Target, the protein component of bacterial ribonuclease P: MSVSKRIYTSSFLCFASKNKNPVSEYIISISTKVQKSAVKRNRIKRIIREALRQLLPTLPSPVDCRIFVKKDCSGKKTQDVLKELEVLKTV

Starting antibody Fv, numbered sequentially along each chain: VH: EVQLVESGGGLVQPGGSLRLSCAASGFTFSSYLMHWVRQAPGKGLEWVASIHTKVSSTSYADSVKGRFTISADTSKNTAYLQMNSLRAEDTAVYYCARGPKVVYDEDDPDYWGQGTLVTVSS VL: DIQMTQSPSSLSASVGDRVTITCRASQSIYAEFAWYQQKPGKAPKLLIYSATRLQSGVPSRFSGSRSGTDFTLTISSLQPEDFATYYCQQHFFFDLTFGQGTKVEIK

Folding the sequences together gives this model.
């Protein structure tokens, strides 16, 4: 039975647990209720992916995380999202 | 012990304003989400608004968006609901509730206040 | 929005009966789900949190289960004090959604 940690940030709800794989894995979910424009939803995903690409290798062990976008963050920069997701280090 | 005490309810005319308060004690206020939930007479529970108390991120039900504002003052361990442009359908008992910990790993139960009545009537 | 479809809307049962109330979420919400009991004139009281976990002070005749997006509250042997309205609630996002409630009446 894996233990998941639930984390609320200003823009995200994250579910995270340690995994046994050599690398971290993630899934990003965003509803059309958060942002109707597919172009902007894709930008949000790209920003989050880049933040995770920088953050996940710095963790002491690989994690599985599922990130649910709760607020439109299409106007944010990668560094803003990275700072917001640094809480994943507590997993 | 965890306590949530709502106040500020009362009788108000349509179009008026009212500010509800939820004084919290017995826990680290900035570690939790806070909610306002209402119940109209004879009706079910309806979520109104939520706040992430540390970063002030908010969310609202469509029925109140643009009219109500949730806020929190961590120095006073108090959440607020500012209600503007009140309508008869806003008549309800308003509960505040401590939601989940903002970093939650298990076994952290919710708590509810006793509620405060808001009546919107001519 | 996540819709919570609760059934039945009401039921009558005898003391000692096994009672089952169900709630279905319109999408996956994992275990971000609770059951509440409310008696007239009182605030809701948490019974089950994280879909299956019994709140402290709640009698063991109450239990919760989950199968995918289907959630069940079971009262194994109904008691007179269990006359109440029961609500399911999701809290997967900031927004909460409650089921419409199930009124349980004791014969």
């Amino acid at each position: 039975m894996s233990v998941s940690k639930r984390i609320y940030t200003s823009s995200f709800l994250c579910f995270a647990s340690k995994n046994k794989n050599p690398v971290s894995e993630y899934i990003i979910s965003i509803s059309t209720k958060v942002q109707k424009s597919a172009v902007k939803r894709n930008r949000i995903k790209r920003i989050i992916r880049e933040a995770l690409r920088q953050l996940l290798p710095t963790l002491p062990s690989p994690v599985d995380c599922r990130i649910f976008v709760k607020k439109d963050c299409s106007g944010k920069k990668t560094q803003d999202v990275l700072k917001e997701l640094e809480v994943l280090k507590t997993v | 012990e965890v306590q949530l005490v709502e106040s500020g309810g009362g009788l108000v005319q349509p179009g008026g304003s009212l500010r509800l308060s939820c004084a919290a004690s017995g826990f680290t206020f900035s570690s939790y989400l806070m909610h306002w939930v209402r119940q109209a007479p004879g009706k079910g529970l309806e979520w109104v608004a939520s706040i992430h108390t540390k970063v002030s991120s908010t969310s609202y039900a469509d029925s109140v968006k643009g009219r109500f504002t949730i806020s929190a003052d961590t120095s006073k361990n108090t959440a607020y609901l500012q209600m503007n442009s009140l309508r008869a359908e806003d008549t309800a008992v308003y509960y505040c509730a401590r939601g989940p910990k903002v970093v939650y790993d298990e076994d952290d139960p919710d708590y509810w206040g006793q509620g405060t009545l808001v009546t919107v009537s001519s | 929005d996540i819709q919570m479809t609760q059934s039945p809307s009401s039921l009558s049962a005898s003391v000692g009966d096994r009672v089952t109330i169900t709630c279905r979420a319109s999408q996956s919400i994992y275990a971000e789900f609770a059951w509440y009991q409310q008696k007239p004139g009182k605030a809701p009281k948490l019974l089950i949190y994280s879909a299956t976990r019994l709140q402290s002070g709640v009698p063991s005749r109450f239990s919760g289960s989950r199968s995918g997006t289907d959630f069940t509250l079971t009262i194994s042997s109904l008691q007179p004090e269990d006359f109440a309205t029961y609500y399911c609630q999701q809290h997967f996002f900031f927004d909460l959604t409650f089921g419409q409630g199930t009124k349980v009446e004791i014969k």

All structures and binding outcomes here were computed, not measured.

## Candidate 1

Light-chain Y30→G removed a CDR-L1 side chain that hydrogen-bonded to target R66. This binder was predicted to engage the target about as tightly as the starting design, which remained the running best. Glycine made no steady contact, suggesting that the hydrogen bond was dispensable.

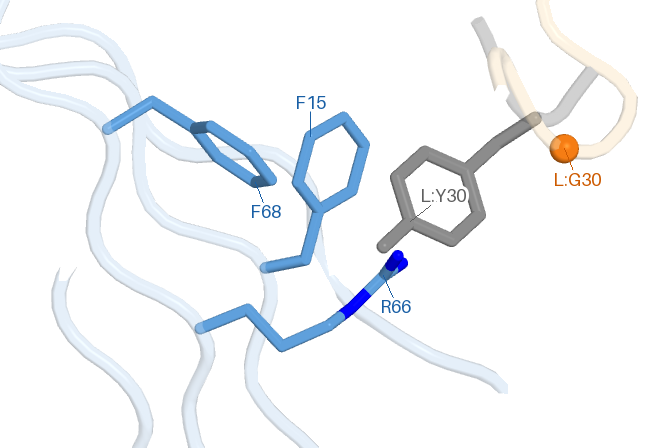
Light-chain Y30→G near target F15, R66 and F68, with the old side chain gray, the new orange and target residues blue. Here and below, any dashes link polar atoms that lie close in one sampled model; the discussion ignores those that don't recur across predictions.

## Candidate 2

Light-chain Y30→F was paired with E32→R in CDR-L1. Y30 had hydrogen-bonded to target R66, while E32 lay against target F15 and formed a salt bridge with R6. Adding both was expected to make binding far weaker, and neither was kept. The binder could not be placed reliably. Since losing Y30 had been tolerated, repulsion between the new arginine and target R6 was the likelier cause.

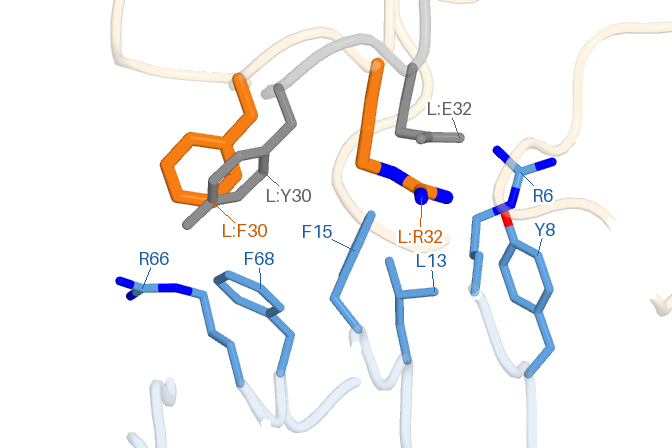
Light-chain Y30→F and E32→R overlaid on the earlier pose, near target R6, F15 and R66.

## Candidate 3

Heavy-chain V102→D altered a CDR-H3 residue whose backbone hydrogen-bonded to that of target Y8. According to the prediction, the variant bound far worse than the running best, and it was dropped. No dependable binding arrangement emerged. Aspartate favors extended backbones less than valine and is costly to bury, so it may have disrupted pairing with the target strand.

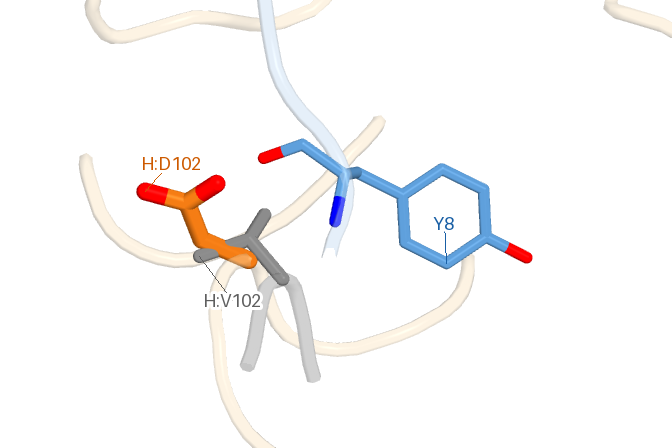
Heavy-chain V102→D beside target Y8.

## Candidate 4

Heavy-chain H52→S shortened a CDR-H2 residue that contacted target Y8 and T9 and hydrogen-bonded to the Y8 backbone. This binder was predicted to engage less tightly than the running best and was set aside. Its position was uncertain, and serine may have been too short to substitute for histidine.

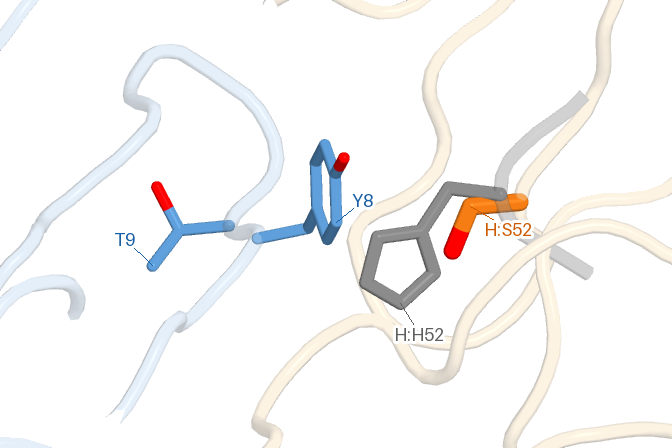
Heavy-chain H52→S overlaid on the earlier pose, near target Y8 and T9.

## Candidate 5

Heavy-chain Y104→T changed a CDR-H3 residue that rested against target R6 and shared a backbone hydrogen bond with it. The replacement was expected to make binding far tighter, and this became the running best. Threonine kept the hydrogen bond but lost the packing. Contacts alone did not explain the gain, although threonine's preference for extended backbones may have steadied the strand pairing.

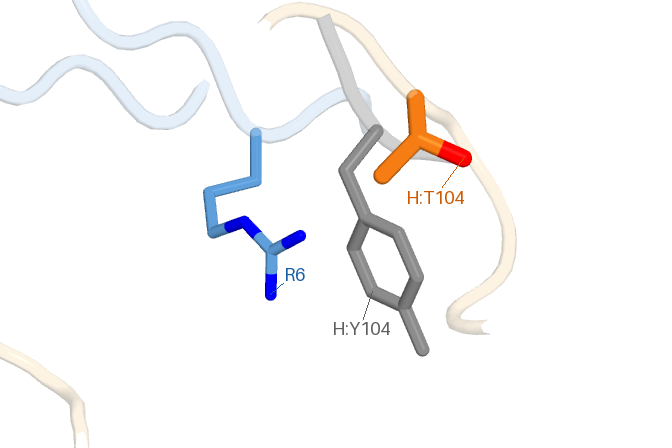
Heavy-chain Y104→T beside target R6.

## Candidate 6

Heavy-chain D105→L accompanied light-chain F93→D in CDR-L3. In the running best, D105 only grazed target V3, S4 and K5, and F93 grazed Y8 and L13. The variant was predicted to bind far worse and was discarded. Leucine met target K5 and aspartate formed a salt bridge with K70. Placing a charge near the target's hydrophobic residues may have outweighed these additions, but neither replacement was tested alone.

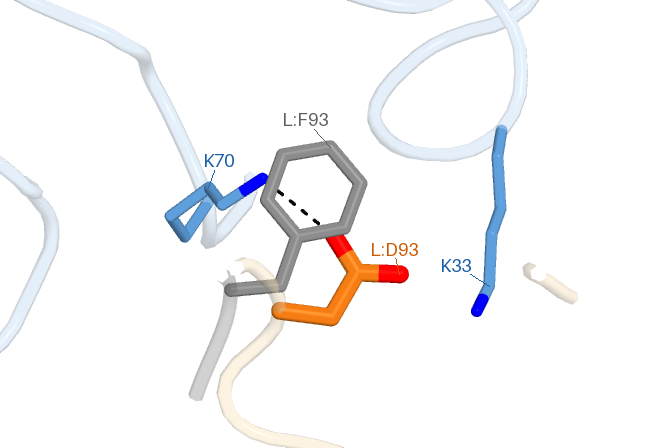
Light-chain F93→D with target K33 and K70.

## Candidate 7

Heavy-chain H52→F was combined with light-chain F94→Y in CDR-L3. H52 had contacted target Y8 and T9, and F94 had touched Y8 and K70. This binder was modelled as engaging far less tightly than the running best and was not retained. The binder shifted, bringing phenylalanine against target T9 and V87 and tyrosine against K70 and K71. Both positions lost Y8, perhaps because the larger rings crowded it.

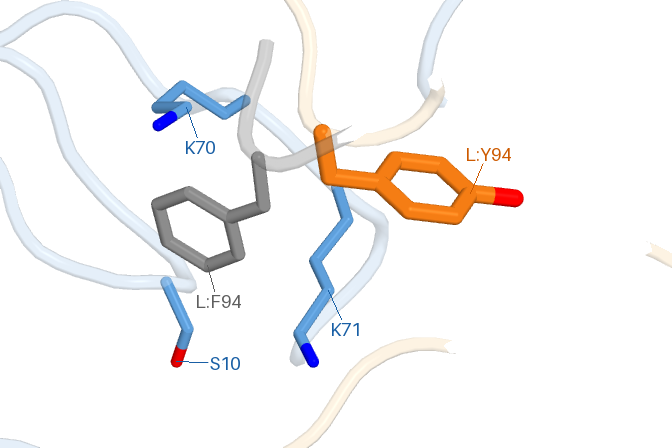
Light-chain F94→Y near target S10, K70 and K71, with the old binder overlaid on the new pose.

## Candidate 8

Heavy-chain K101→R and D107→L both fell in CDR-H3. K101 had bonded to target R6 through its backbone, and D107 through a salt bridge. Adding them was expected to weaken binding, so the running best stood. The new arginine only brushed target Y8, and leucine scarcely reached R6. Losing both polar links to R6 was a plausible cause.

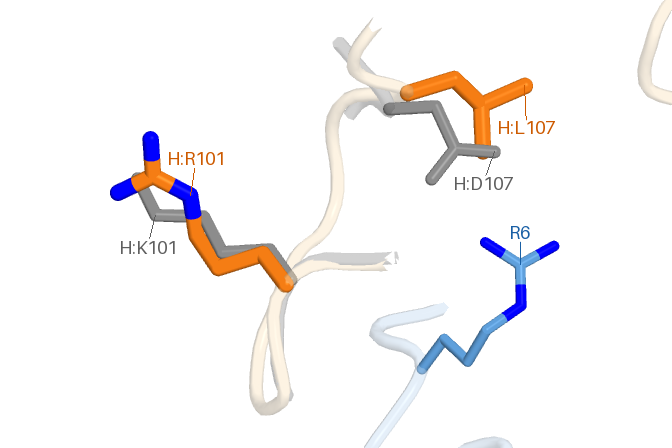
Heavy-chain K101→R and D107→L near target R6.

## Candidate 9

Light-chain F92→G and F94→M removed two CDR-L3 rings. F92 had covered target L13, F15 and F68, and F94 had touched Y8 and K70. The prediction put binding far below that of the running best, and the pair was dropped. No reliable complex was obtained, possibly because glycine left the hydrophobic patch uncovered.

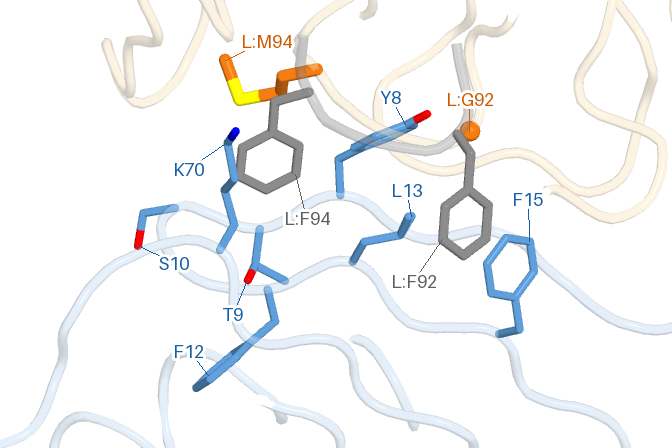
Light-chain F92→G and F94→M overlaid on the earlier pose, near target Y8, L13, F15 and K70.

## Candidate 10

Heavy-chain S59→D, in CDR-H2, was paired with light-chain E32→Y. S59 had grazed target K71, and E32 had formed a salt bridge with R6. This binder was predicted to engage about as tightly as the running best, which was retained. Aspartate formed a salt bridge with target K70, and tyrosine lay against R6 and F15, possibly offsetting the lost charge pair.

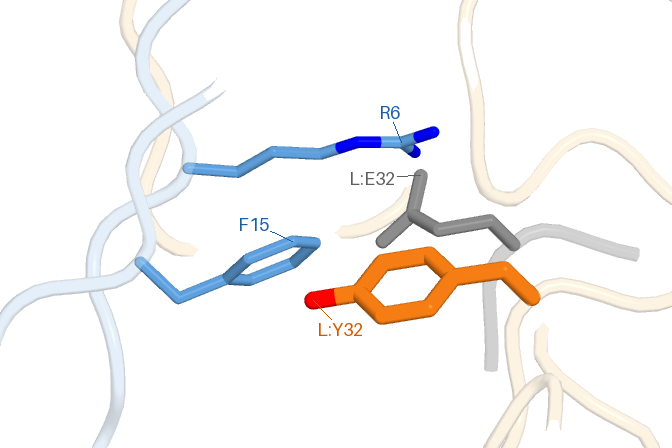
Light-chain E32→Y beside target R6 and F15.

## Candidate 11

Light-chain E32→Q neutralized the residue salt-bridged to target R6. Binding was expected to be essentially no different, and the running best stayed. Glutamine still touched R6 and hydrogen-bonded to it, suggesting that a neutral partner sufficed here.

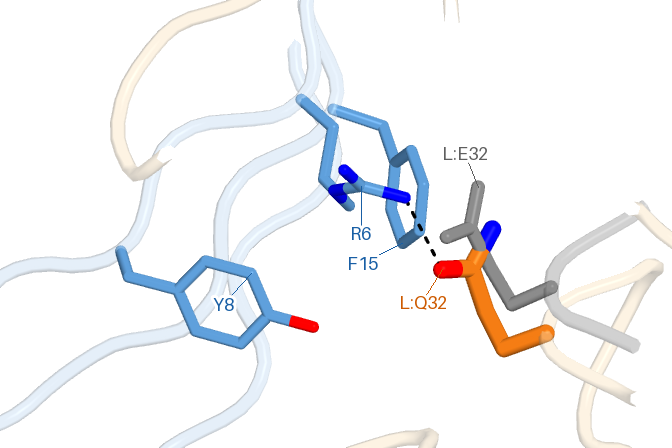
Light-chain E32→Q near target R6, Y8 and F15.

## Candidate 12

Light-chain F92→H and F93→R introduced polar side chains into CDR-L3. F92 had covered target L13, F15 and F68, while F93 lightly touched Y8 and L13. According to the prediction, the variant bound far worse than the running best, and it was discarded. Histidine touched target F15 and bonded to R6 through its backbone, while arginine met F68. Neither reached L13, and both probably suited this nonpolar surface poorly.

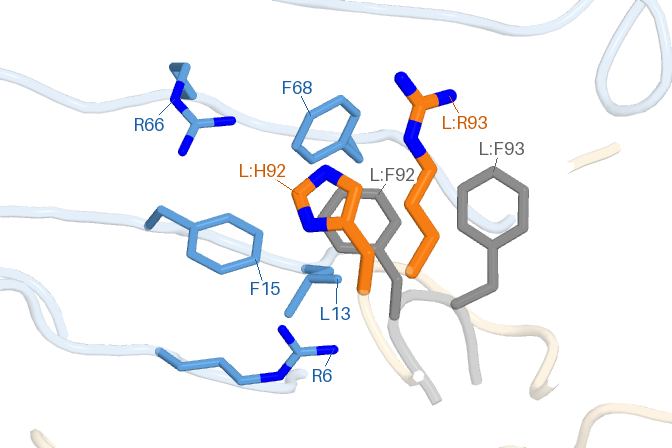
Light-chain F92→H and F93→R near target R6, L13, F15 and F68.

## Candidate 13

Heavy-chain H52→N accompanied light-chain F94→G. Both original residues had touched target Y8, with H52 also reaching T9 and F94 reaching K70. This binder was predicted to engage more tightly and became the running best. The new residues only skimmed Y8, while light-chain F93 gained contact with target V69 and heavy-chain V55 moved from target S10 to T9. Reduced bulk may have let the loops settle, though neither replacement could be credited alone.

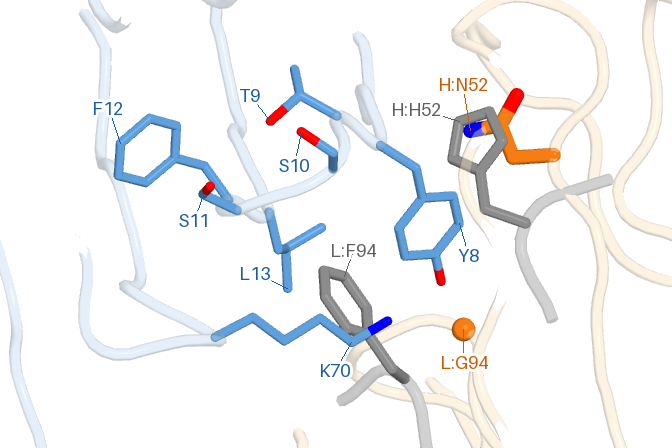
Heavy-chain H52→N and light-chain F94→G near target Y8, T9 and K70.

## Candidate 14

Light-chain Y30→N and F92→L removed two aromatic contacts with target F68. F92 had also touched target L13 and bonded to Y8 through its backbone. Adding the pair was expected to make binding far weaker, and it was not kept. Asparagine grazed target F15 and leucine retained only L13, suggesting that hydrophobic character without the rings was insufficient.

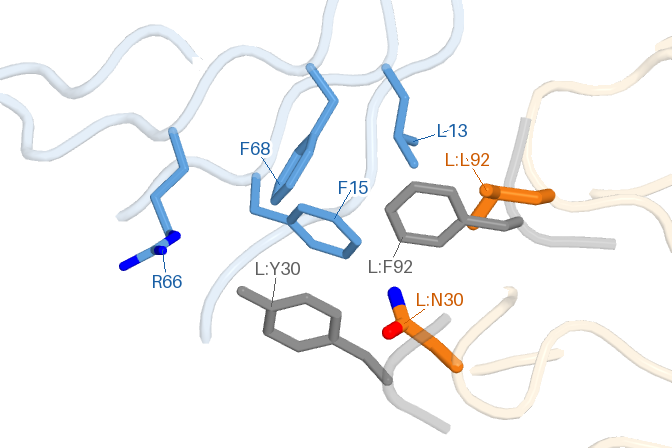
Light-chain Y30→N and F92→L near target L13, F15 and F68.

## Candidate 15

Heavy-chain D107→I replaced the CDR-H3 aspartate salt-bridged to target R6. The variant was predicted to bind far worse than the running best and was dropped. Isoleucine hardly touched R6, and backbone hydrogen bonds from heavy-chain K101 and light-chain H91 to the target also disappeared. Consistent with candidate 8, the aspartate appeared to anchor this region.

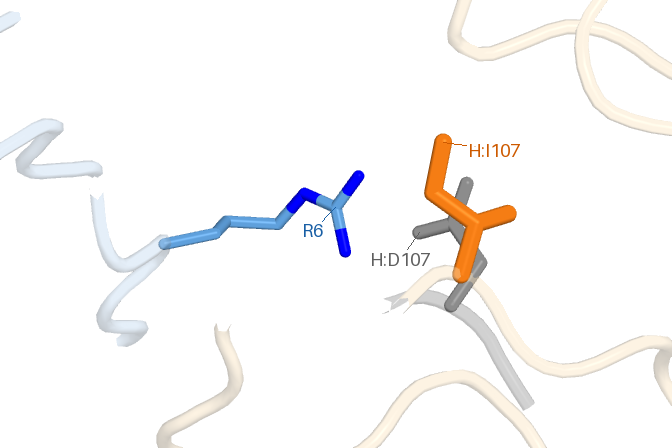
Heavy-chain D107→I beside target R6.

## Candidate 16

Heavy-chain D105→S and D110→T removed two CDR-H3 charges. D105 had rested against target V3 and K5, whereas D110 made no steady contact. This binder was modelled as engaging more tightly and became the running best. Serine grazed target V3, S4 and K5, and threonine made no lasting contact. Light-chain Y30 gained target F15 and heavy-chain V55 regained target S10, so the benefit may have been indirect.

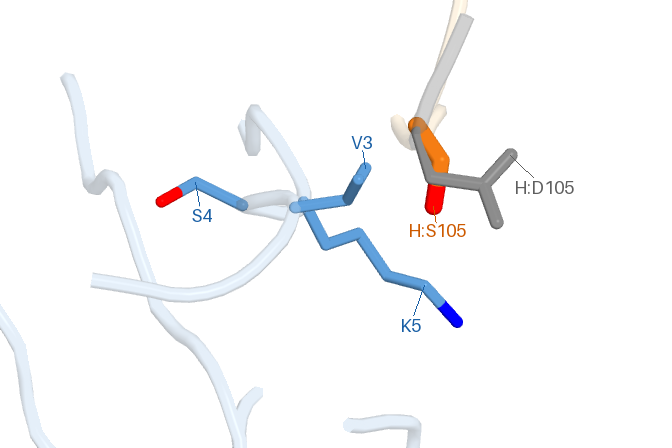
Heavy-chain D105→S near target V3, S4 and K5.

## Candidate 17

Heavy-chain T104→Y was combined with light-chain G94→Y. T104 had paired with the backbone of target R6, and G94 had skimmed Y8. Adding both was expected to make binding far weaker, and neither was kept. Both tyrosines touched target Y8, with the heavy-chain one still bonded to R6 and the light-chain one bonded to the T9 backbone. However, heavy-chain D107 lost its salt bridge and light-chain F92 its backbone bond, suggesting that the rings displaced more useful interactions.

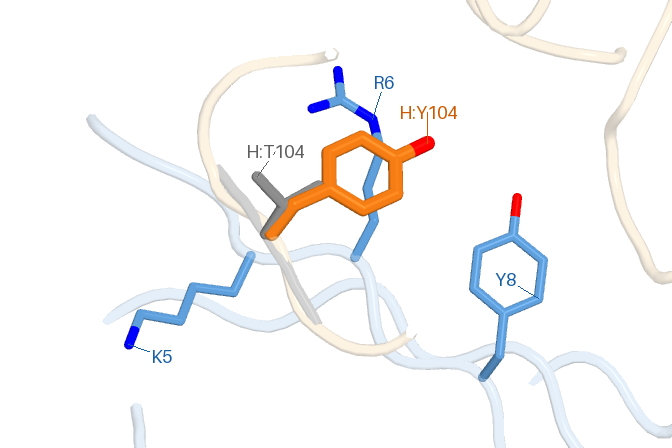
Heavy-chain T104→Y near target K5, R6 and Y8.

## Candidate 18

Light-chain H91→L and F92→A changed two CDR-L3 residues whose backbones bonded to target Y8. F92 had also covered target L13, F15 and F68. The prediction put binding far below that of the running best, and the variant was set aside. Its placement was unresolved, plausibly reflecting loss of the F92 ring, although H91→L may have contributed.

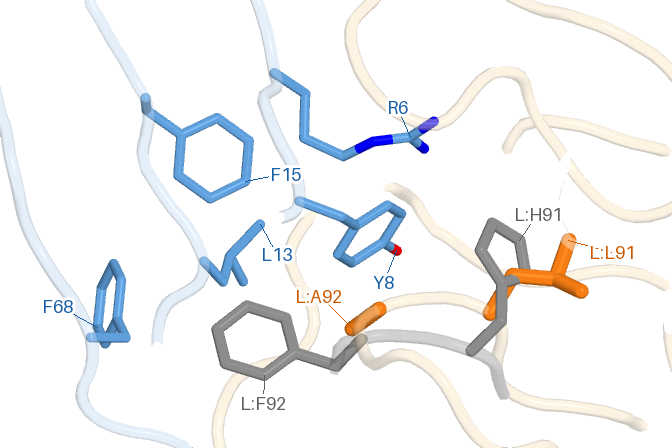
Light-chain H91→L and F92→A overlaid on the earlier pose, near target Y8, L13, F15 and F68.

## Final design

Candidate 16 was best overall, with a confidently modelled interface and far tighter predicted binding than the start. It carried heavy-chain H52→N, Y104→T, D105→S and D110→T, plus light-chain F94→G.

Final sequence: VH: EVQLVESGGGLVQPGGSLRLSCAASGFTFSSYLMHWVRQAPGKGLEWVASINTKVSSTSYADSVKGRFTISADTSKNTAYLQMNSLRAEDTAVYYCARGPKVVTSEDDPTYWGQGTLVTVSS VL: DIQMTQSPSSLSASVGDRVTITCRASQSIYAEFAWYQQKPGKAPKLLIYSATRLQSGVPSRFSGSRSGTDFTLTISSLQPEDFATYYCQQHFFGDLTFGQGTKVEIK

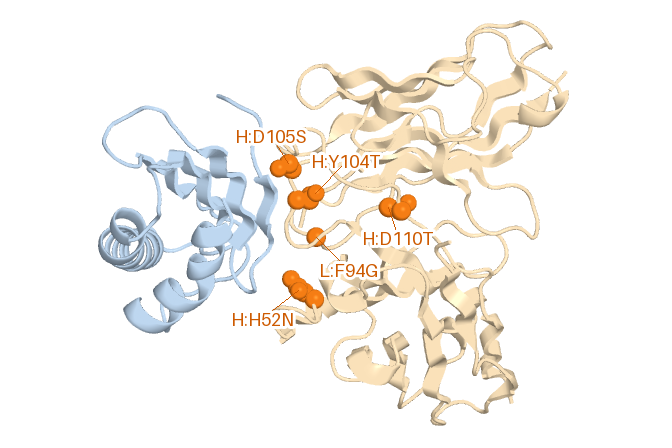
The final complex, with the target pale blue, the binder pale orange and side chains differing from the start as orange spheres.

## What the predictions favored

The predictions favored backbone pairing with target R6 and Y8, supported by the branched side chains of heavy-chain T104 and V102. Target R6 was best served by an aspartate at heavy-chain 107, while light-chain 32 tolerated glutamine and, in a paired change, tyrosine.

Target L13, F15 and F68 favored aromatic cover from light-chain F92 and F93. Every candidate altering either fared far worse, although each carried a second replacement. Light-chain Y30 was dispensable in the starting design. Heavy-chain N52 with light-chain G94 suited the space around target Y8, but serine alone at heavy-chain 52 did not.

The features to avoid were aspartate at heavy-chain 102, hydrophobic residues at heavy-chain 107, tyrosine at heavy-chain 104 and, probably, arginine at light-chain 32 or charge at light-chain 93.